User: A phenylalanine on one of the target's strands sits amid the binder's hydrophobic side chains. The target is the type III secretion system flagellar brake protein YcgR PilZN domain-containing protein from Bordetella.

Target sequence: MHSATDPSDHESWLQSGSDIRHALSSLSHPASLVQARDDRGMQWAVRVLGLDARSRLFFWRPDGTDVRQADTLAQRLASAPLEFTAKAHDGAWMQFRTERPSVVRFDDGSMLMVSPFPTRLRREFGAH

Starting minibinder, 63 residues: RRPITSARVELDLLSPAVKRRVERLLVAFVARVYAEENGGEVPPELLPEFNDPDFEFNYELWQ

This is the structural model for those sequences.
Amino acid sequence: MHSATDPSDHESWLQSGSDIRHALSSLSHPASLVQARDDRGMQWAVRVLGLDARSRLFFWRPDGTDVRQADTLAQRLASAPLEFTAKAHDGAWMQFRTERPSVVRFDDGSMLMVSPFPTRLRREFGAH
Amino acid sequence: RRPITSARVELDLLSPAVKRRVERLLVAFVARVYAEENGGEVPPELLPEFNDPDFEFNYELWQ
């Protein structure tokens, strides 16, 4: 039948595209708290702005970043895969890892980050 | 603030088709924010993008 997975992975991980889409969609809310962590352990508060489910991409930006520092931070954040941790507005805690983002620059100089959906997303309800 | 008319995906691993889709959808979103802030209407050529059921964007979070 199916090969067994680690029981904790099976019970706590979302793996279907629809489940992952809905989890990411719940982070696009002003009450959600989201952090990105790079491969050196530095963390930034970020805002999840939305997603494109067809391309399996979500959009985000660092919170509170001065425009003058945006290029340097974007280069740093785009250099390696990232780990996200979050508390959604409905109280769920989430953790997922994504491959390195792309940068989008608009013609007015503003920017955002584009990341692929994770292949799996850990979600837990309850007190933290 | 002036209207945004273009976007460019940089530092990317995306296929050309995905890149074009992302750029077009993001420009459409920001054009909608501009129209809503200034009482205008979204350019008609961007309306199909706003009806894309796979695209979501929270205006409240965009500055």
């Amino acid at each position: 039948m199916h090969s067994a997975t680690d029981p904790s992975d099976h019970e706590s991980w979302l793996q279907s595209g629809s489940d992952i889409r809905h989890a990411l969609s719940s982070l696009s809310h002003p009450a959600s708290l989201v952090q990105a962590r790079d491969d050196r352990g530095m963390q930034w508060a970020v805002r999840v702005l939305g997603l494109d489910a067809r391309s399996r991409l979500f959009f985000w930006r660092p919170d509170g970043t001065d425009v003058r520092q945006a290029d340097t931070l974007a280069q740093r954040l785009a250099s390696a895969p990232l780990e996200f941790t979050a508390k959604a507005h409905d109280g769920a805690w989430m953790q997922f890892r994504t491959e390195r983002p792309s940068v989008v620059r608009f013609d007015d100089g503003s920017m955002l980050m584009v990341s692929p959906f994770p292949t799996r997303l850990r979600r837990e309800f309850g007190a933290h | 603030r002036r209207p945004i008319t273009s976007a460019r995906v940089e530092l990317d691993l995306l296929s050309p088709a995905v890149k074009r889709r992302v750029e077009r959808l993001l420009v459409a979103f920001v054009a909608r924010v501009y129209a809503e802030e200034n009482g205008g209407e979204v350019p008609p050529e961007l309306l199909p993008e706003f009806n894309d059921p796979d695209f979501e964007f929270n205006y409240e979070l965009w500055q």

How do they fit together?

Advisor: That phenylalanine is F106, and the binder surrounds it with I4, A7, L26, V30 and W62. The binder's first strand pairs with the target's backbone at V103 and R105, its second strand pairs at L49 and L51, and its first helix covers the sheet between them. All structures and effects on binding here are computed, and none has been checked by experiment.

User: Each design builds on the best so far, its parent. Is my colleague right that S to Y at position 6, with V to W at position 22, binds more poorly than the start?

Advisor: Yes, the prediction agrees. The binder's loop residue S6 hydrogen-bonds to target D107, whereas Y6 only leans on it. In the first helix, W22 reaches target L57, F59 and V114, but a backbone bond to target V103 disappears. Either edit could be responsible, and neither is kept.

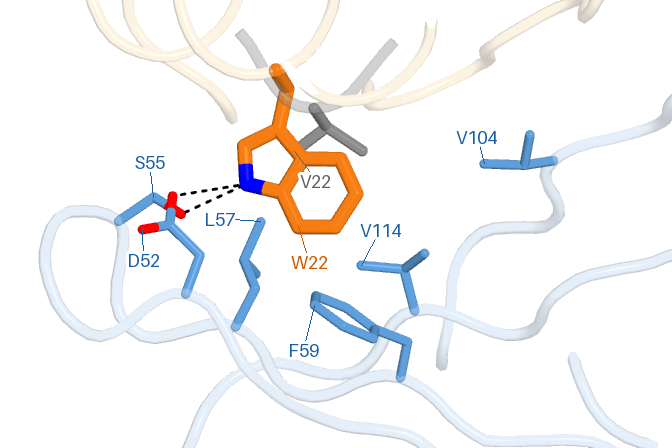
V to W at position 22 near target L57, F59 and V114, with the old side chain gray, the new one orange and target residues blue. In every panel, a dashed line is a polar contact in that particular model; only those that persist from model to model count as bonds in the text.

User: Does L to I at position 26 disrupt association with the target?

Advisor: No, predicted association is unaffected, so the parent stays. From the first helix, L26 touches target F59, V104, F106 and L112. Isoleucine keeps all but V104, suggesting that a similar hydrophobic shape serves this patch adequately.

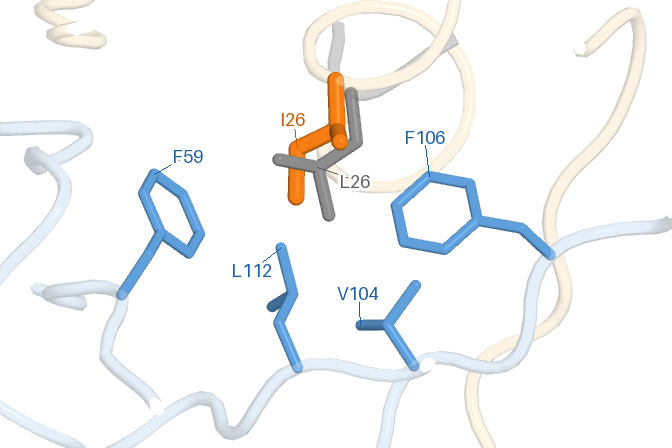
L to I at position 26, with target F59, V104, F106 and L112.

User: Does the design with V to L at position 9 bind more tightly than the parent?

Advisor: No, it is modelled to bind about as tightly. V9, on the first strand, only grazes the target. The longer leucine reaches target V104 and V114, while binder F57 loses target F59, perhaps offsetting the gain. Valine stays.

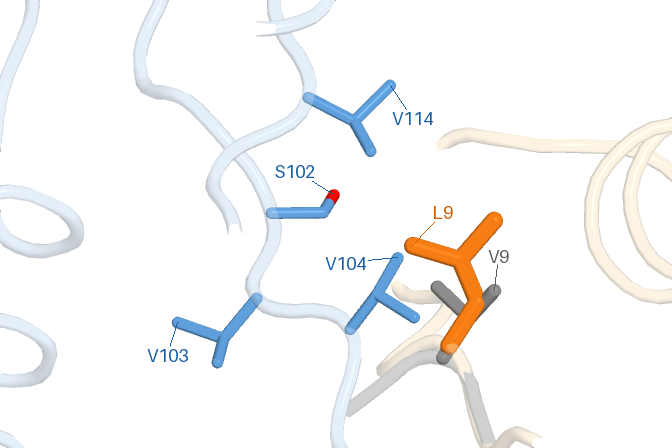
V to L at position 9, with target V104 and V114.

User: Can you tell me whether R to Y at position 21 improves or worsens binding?

Advisor: It worsens predicted binding and is dropped. The binder's R21, in the first helix, forms a salt bridge with target D52 while lying near the like-charged target R54. Tyrosine hydrogen-bonds to R54 but gives up the bridge. The cost could come from that loss or from accommodating a rigid ring.

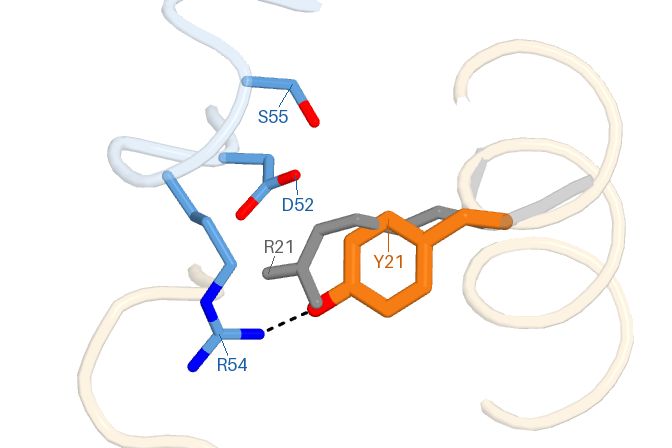
R to Y at position 21, with target D52, R54 and S55.

User: My colleague thinks L to Y at position 61 weakens binding. Is that true?

Advisor: No, computed binding is comparable, and leucine stays. In the binder's tail, L61 rests against target S28, H29 and P30. Tyrosine spreads onto target R47 and L49 as well, and trades a backbone hydrogen bond to R47 for a bond to P30, apparently an even exchange.

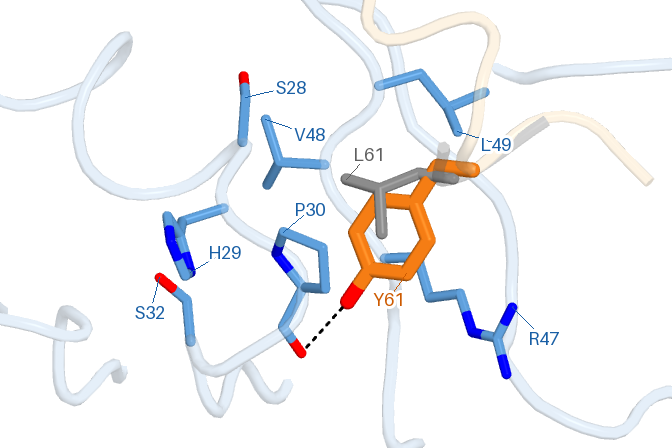
L to Y at position 61, with target S28, H29, P30, R47 and L49.

User: Does L to S at position 11 disrupt association?

Advisor: No, it is predicted to promote association, and this design becomes the parent. Leucine in this binder loop only brushes the target, whereas serine hydrogen-bonds to target S102. A small polar side chain seems better matched to that hydroxyl than a loosely seated hydrophobic one.

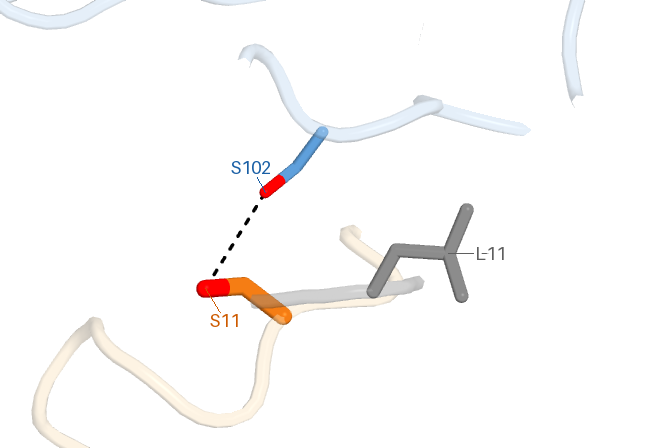
L to S at position 11 beside target S102, with the old binder laid onto the new pose.

User: Does T to N at position 5 make binding tighter?

Advisor: No, expected binding is about as tight, so threonine stays. This loop residue holds target D107 through both backbone and side chain. Asparagine keeps only the backbone hydrogen bond, which suggests that the side-chain bond adds little.

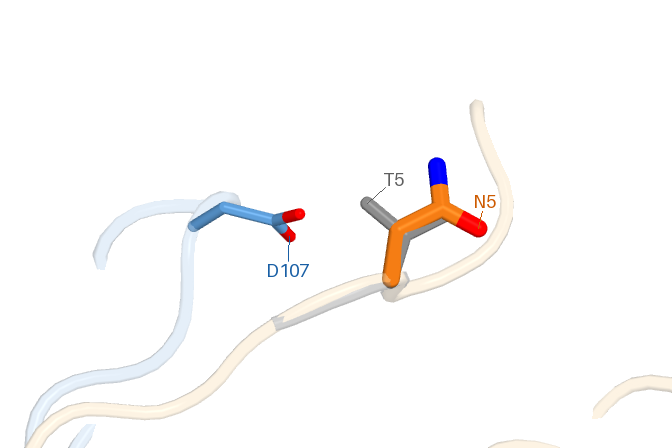
T to N at position 5, with target D107.

User: Does E to D at position 60 improve or worsen binding?

Advisor: Neither; it looks neutral in the prediction and is not kept. Neither acid makes a lasting target contact from this spot in the binder's tail, so shortening the side chain has little to change.

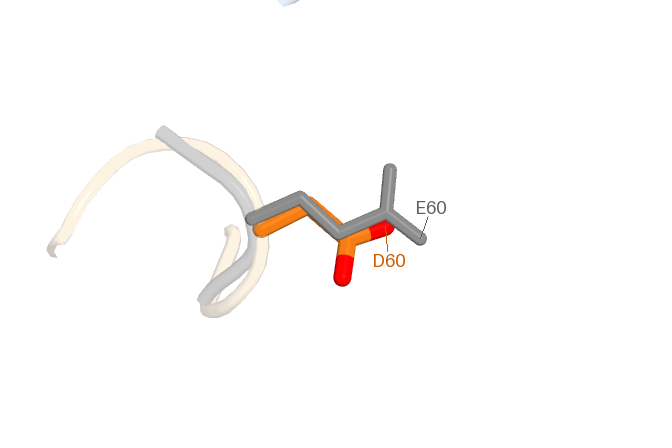
E to D at position 60, with no target residue close enough to draw.

User: Is my colleague right that L to K at position 26 binds more poorly than the parent?

Advisor: Yes, predicted binding is far poorer, and leucine stays. Lysine still touches target F106 and finds a salt bridge to D108 and a hydrogen bond to S110, but abandons F59, V104 and L112. Binder I4 and T5 also lose contacts. Since isoleucine is tolerated, the likely problem is placing a charge in a hydrophobic patch, a cost the new polar bonds do not repay.

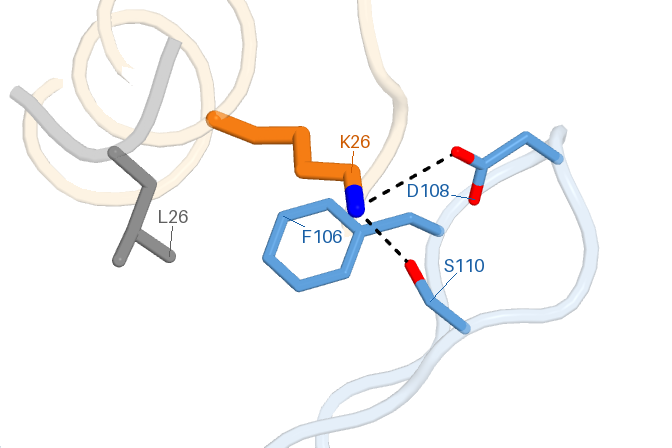
L to K at position 26 near target F106, D108 and S110, with the old binder laid onto the new pose.

User: Does S to N at position 6, with R to P at position 21, disrupt association?

Advisor: Yes, modelled association suffers, and both edits are dropped. Binder N6 keeps the backbone bonds to target D107 but loses serine's side-chain bond. Binder P21 replaces the salt bridge with simple contact against target D52, S55, L57 and F59. Proline lacks an amide hydrogen and may strain the helix, though this pair alone cannot assign blame.

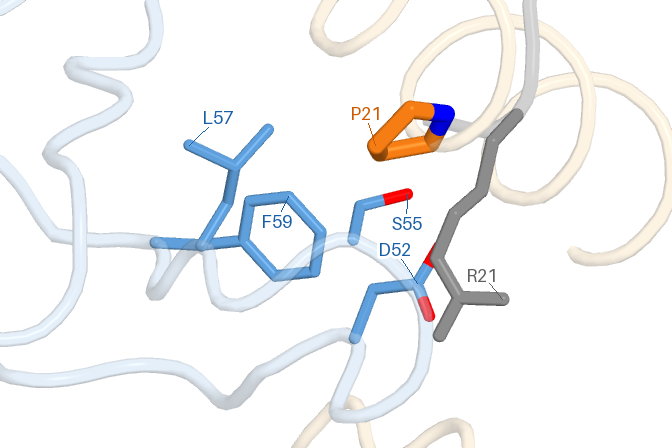
R to P at position 21 near target D52, S55, L57 and F59, with the old binder laid onto the new pose.

User: Does the design with D to Y at position 54 bind more tightly?

Advisor: No, just as tightly by prediction, so the parent stands. This binder loop loses its salt bridge to the target's R21 but keeps its backbone bond to target A53 and still lies against A53 and R54. The charge appears dispensable.

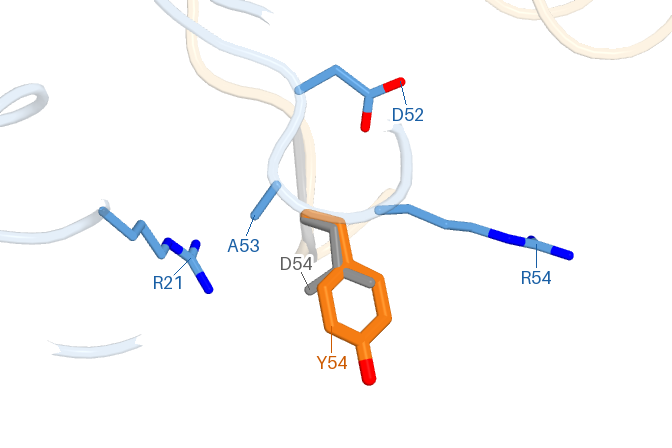
D to Y at position 54, with target R21, A53 and R54.

User: Does S to N at position 6, with R to A at position 21, improve or worsen binding?

Advisor: Neither; the pair is computed to be neutral and is not carried forward. Binder N6 retains backbone pairing with target D107, and A21 sits against target D52 and F59 without a salt bridge. This design differs from the proline version only at position 21, which points to proline as the liability there. It also suggests that losing the bridge does not by itself explain the tyrosine result.

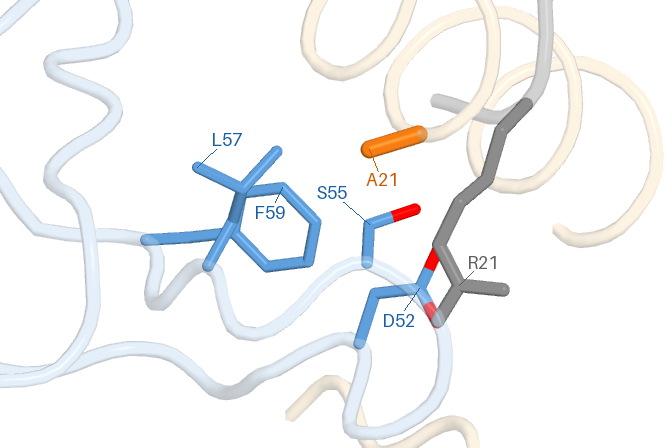
R to A at position 21 near target D52 and F59, with the old binder laid onto the new pose.

User: My colleague expects V to F at position 30 to weaken binding. What is your opinion?

Advisor: It is predicted to bind more strongly, and F30 joins S11 in the parent. Both side chains reach from the first helix to target F106, but an aromatic ring can offer it a broader surface. Binder L13 also gains target R100 and W62 gains M111, while binder L26 loses V104 and L112, so a shift in seating may contribute.

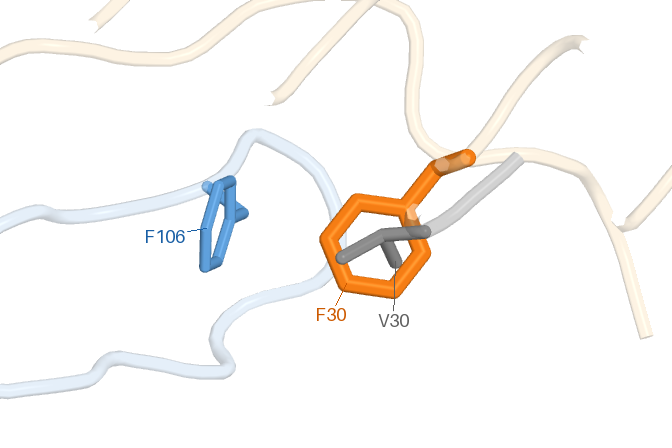
V to F at position 30, with target F106.

User: Does S to P at position 6, with V to W at position 9, disrupt association?

Advisor: No, modelled association is unaffected, and the parent stays. Binder P6 gives up the bonds to target D107 and rests on F106, while binder T5 and A7 take up backbone pairing with D107 and R105. Binder W9 extends beyond target V104 to S102 and V114, but S11 loses its bond to S102. Gains and losses seem to cancel.

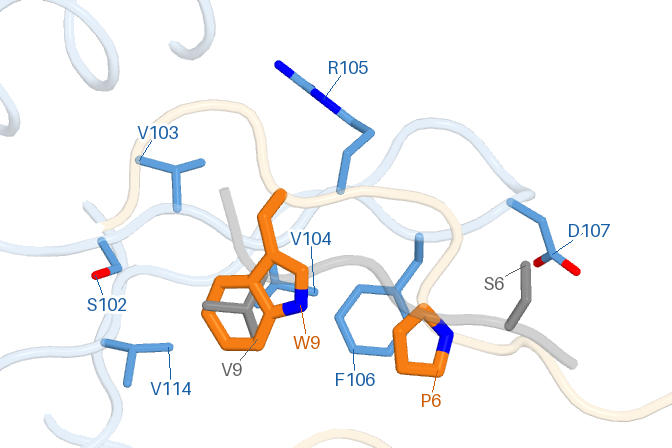
S to P at position 6 and V to W at position 9, with target S102 through D107 and V114.

User: Does F to A at position 50, with E to F at position 60, bind more tightly than the parent?

Advisor: Yes, more tightly in the prediction, and both edits are carried forward. In the tail, F60 settles against target P30, which glutamate hardly reaches, and aromatic rings often stack well on proline. Position 50, in the binder's second helix, has no lasting target contact before or after, and binder P53 and D54 let go of target R21. The new ring contact is a plausible cause, but an indirect effect of A50 cannot be excluded.

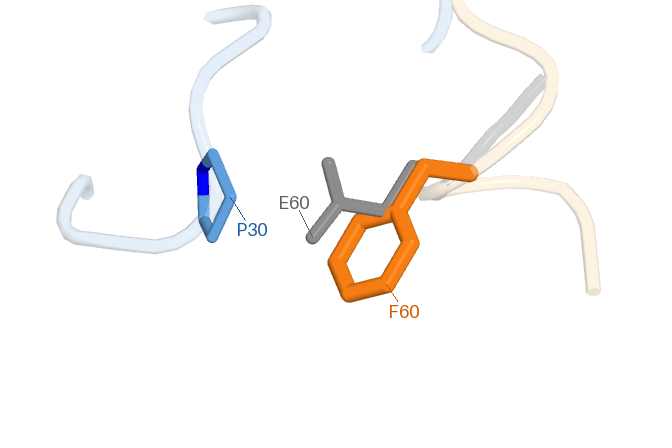
E to F at position 60, with target P30.

User: Can you tell me whether V to E at position 18 improves or worsens binding?

Advisor: Neither; the predicted effect is neutral, so valine stays. From the first helix it only skims target S55 and L57. Glutamate makes no stable contact, and its charge can presumably remain in water.

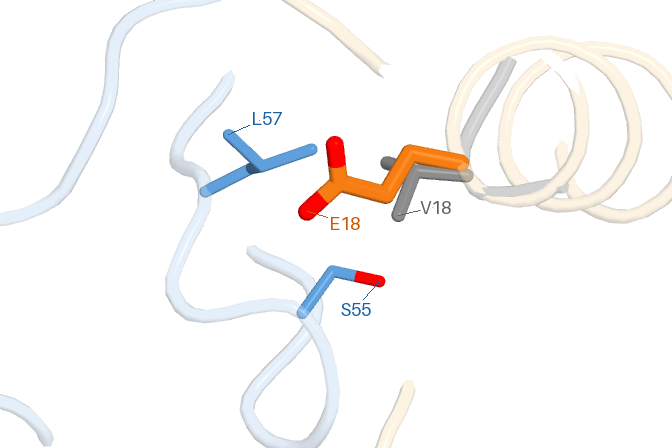
V to E at position 18, with target S55 and L57.

User: Is it true, as my colleague thinks, that L to S at position 14 weakens binding?

Advisor: No, expected binding is comparable, and the parent is unchanged. Serine loses leucine's contact with target L57, and its loop neighbours D12 and L13 release target R100, while binder E10 gains contact with target V103. These loop contacts appear peripheral.

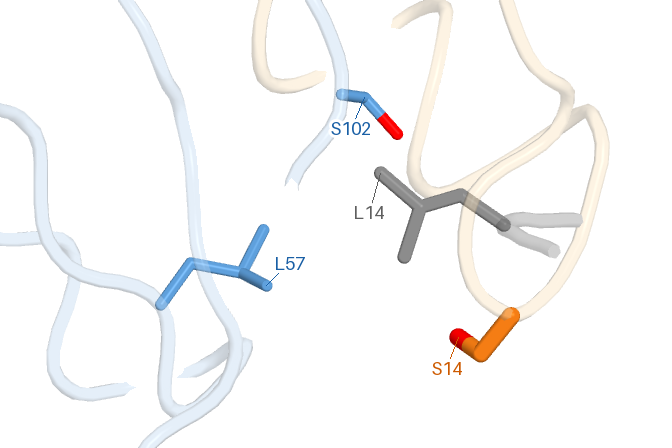
L to S at position 14, with target L57 and S102.

User: Does R to K at position 32, with P to A at position 44, disrupt association?

Advisor: No, computed association is unaffected, and neither edit is kept. These positions lie in the binder's first and second helices, and neither engages the target steadily with its old or new side chain.

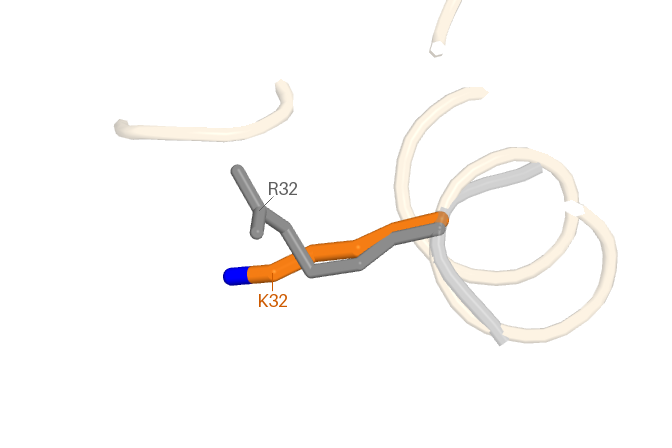
R to K at position 32, with no target residue close enough to draw.

User: Which design ranks best overall?

Advisor: The one combining L to S at position 11, V to F at position 30, F to A at position 50 and E to F at position 60. It is predicted to bind far better than the start, with a confidently modelled interface.

Its sequence: RRPITSARVESDLLSPAVKRRVERLLVAFFARVYAEENGGEVPPELLPEANDPDFEFNYFLWQ

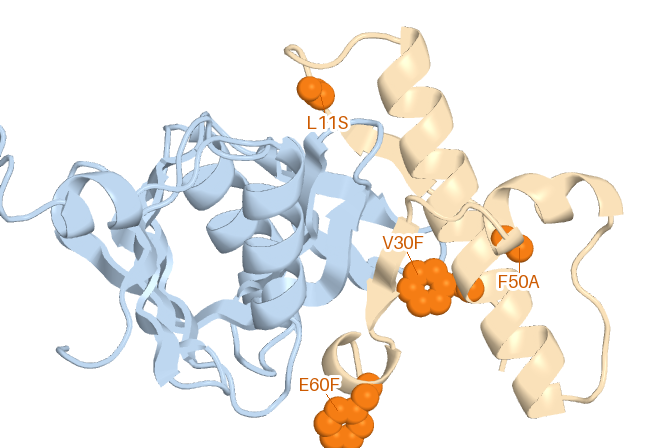
The whole final complex, with the target pale blue, the binder pale orange and side chains that differ from the start as orange spheres.

User: What does this target want from a binder?

Advisor: The predictions favor backbone pairing along both edges of the site: binder R8 and E10 with target R105 and V103, and binder E56 and N58 with target L51 and L49. Between them, they favor hydrophobic cover around target F106, with leucine or isoleucine at binder position 26 and phenylalanine at 30. Binder F55, F57 and W62 cover the patch formed by target L49, F59 and L112, though no edit probes them. At the rim, they favor serine at binder position 11 facing target S102, and phenylalanine at 60 facing target P30, the latter seen only alongside alanine at 50.

The salt bridges from binder positions 21 and 54 look replaceable, and extra bulk at 9 or 61 brings no predicted gain. The predictions argue against tyrosine or proline at 21, the combination of tyrosine at 6 with tryptophan at 22, and above all lysine at 26.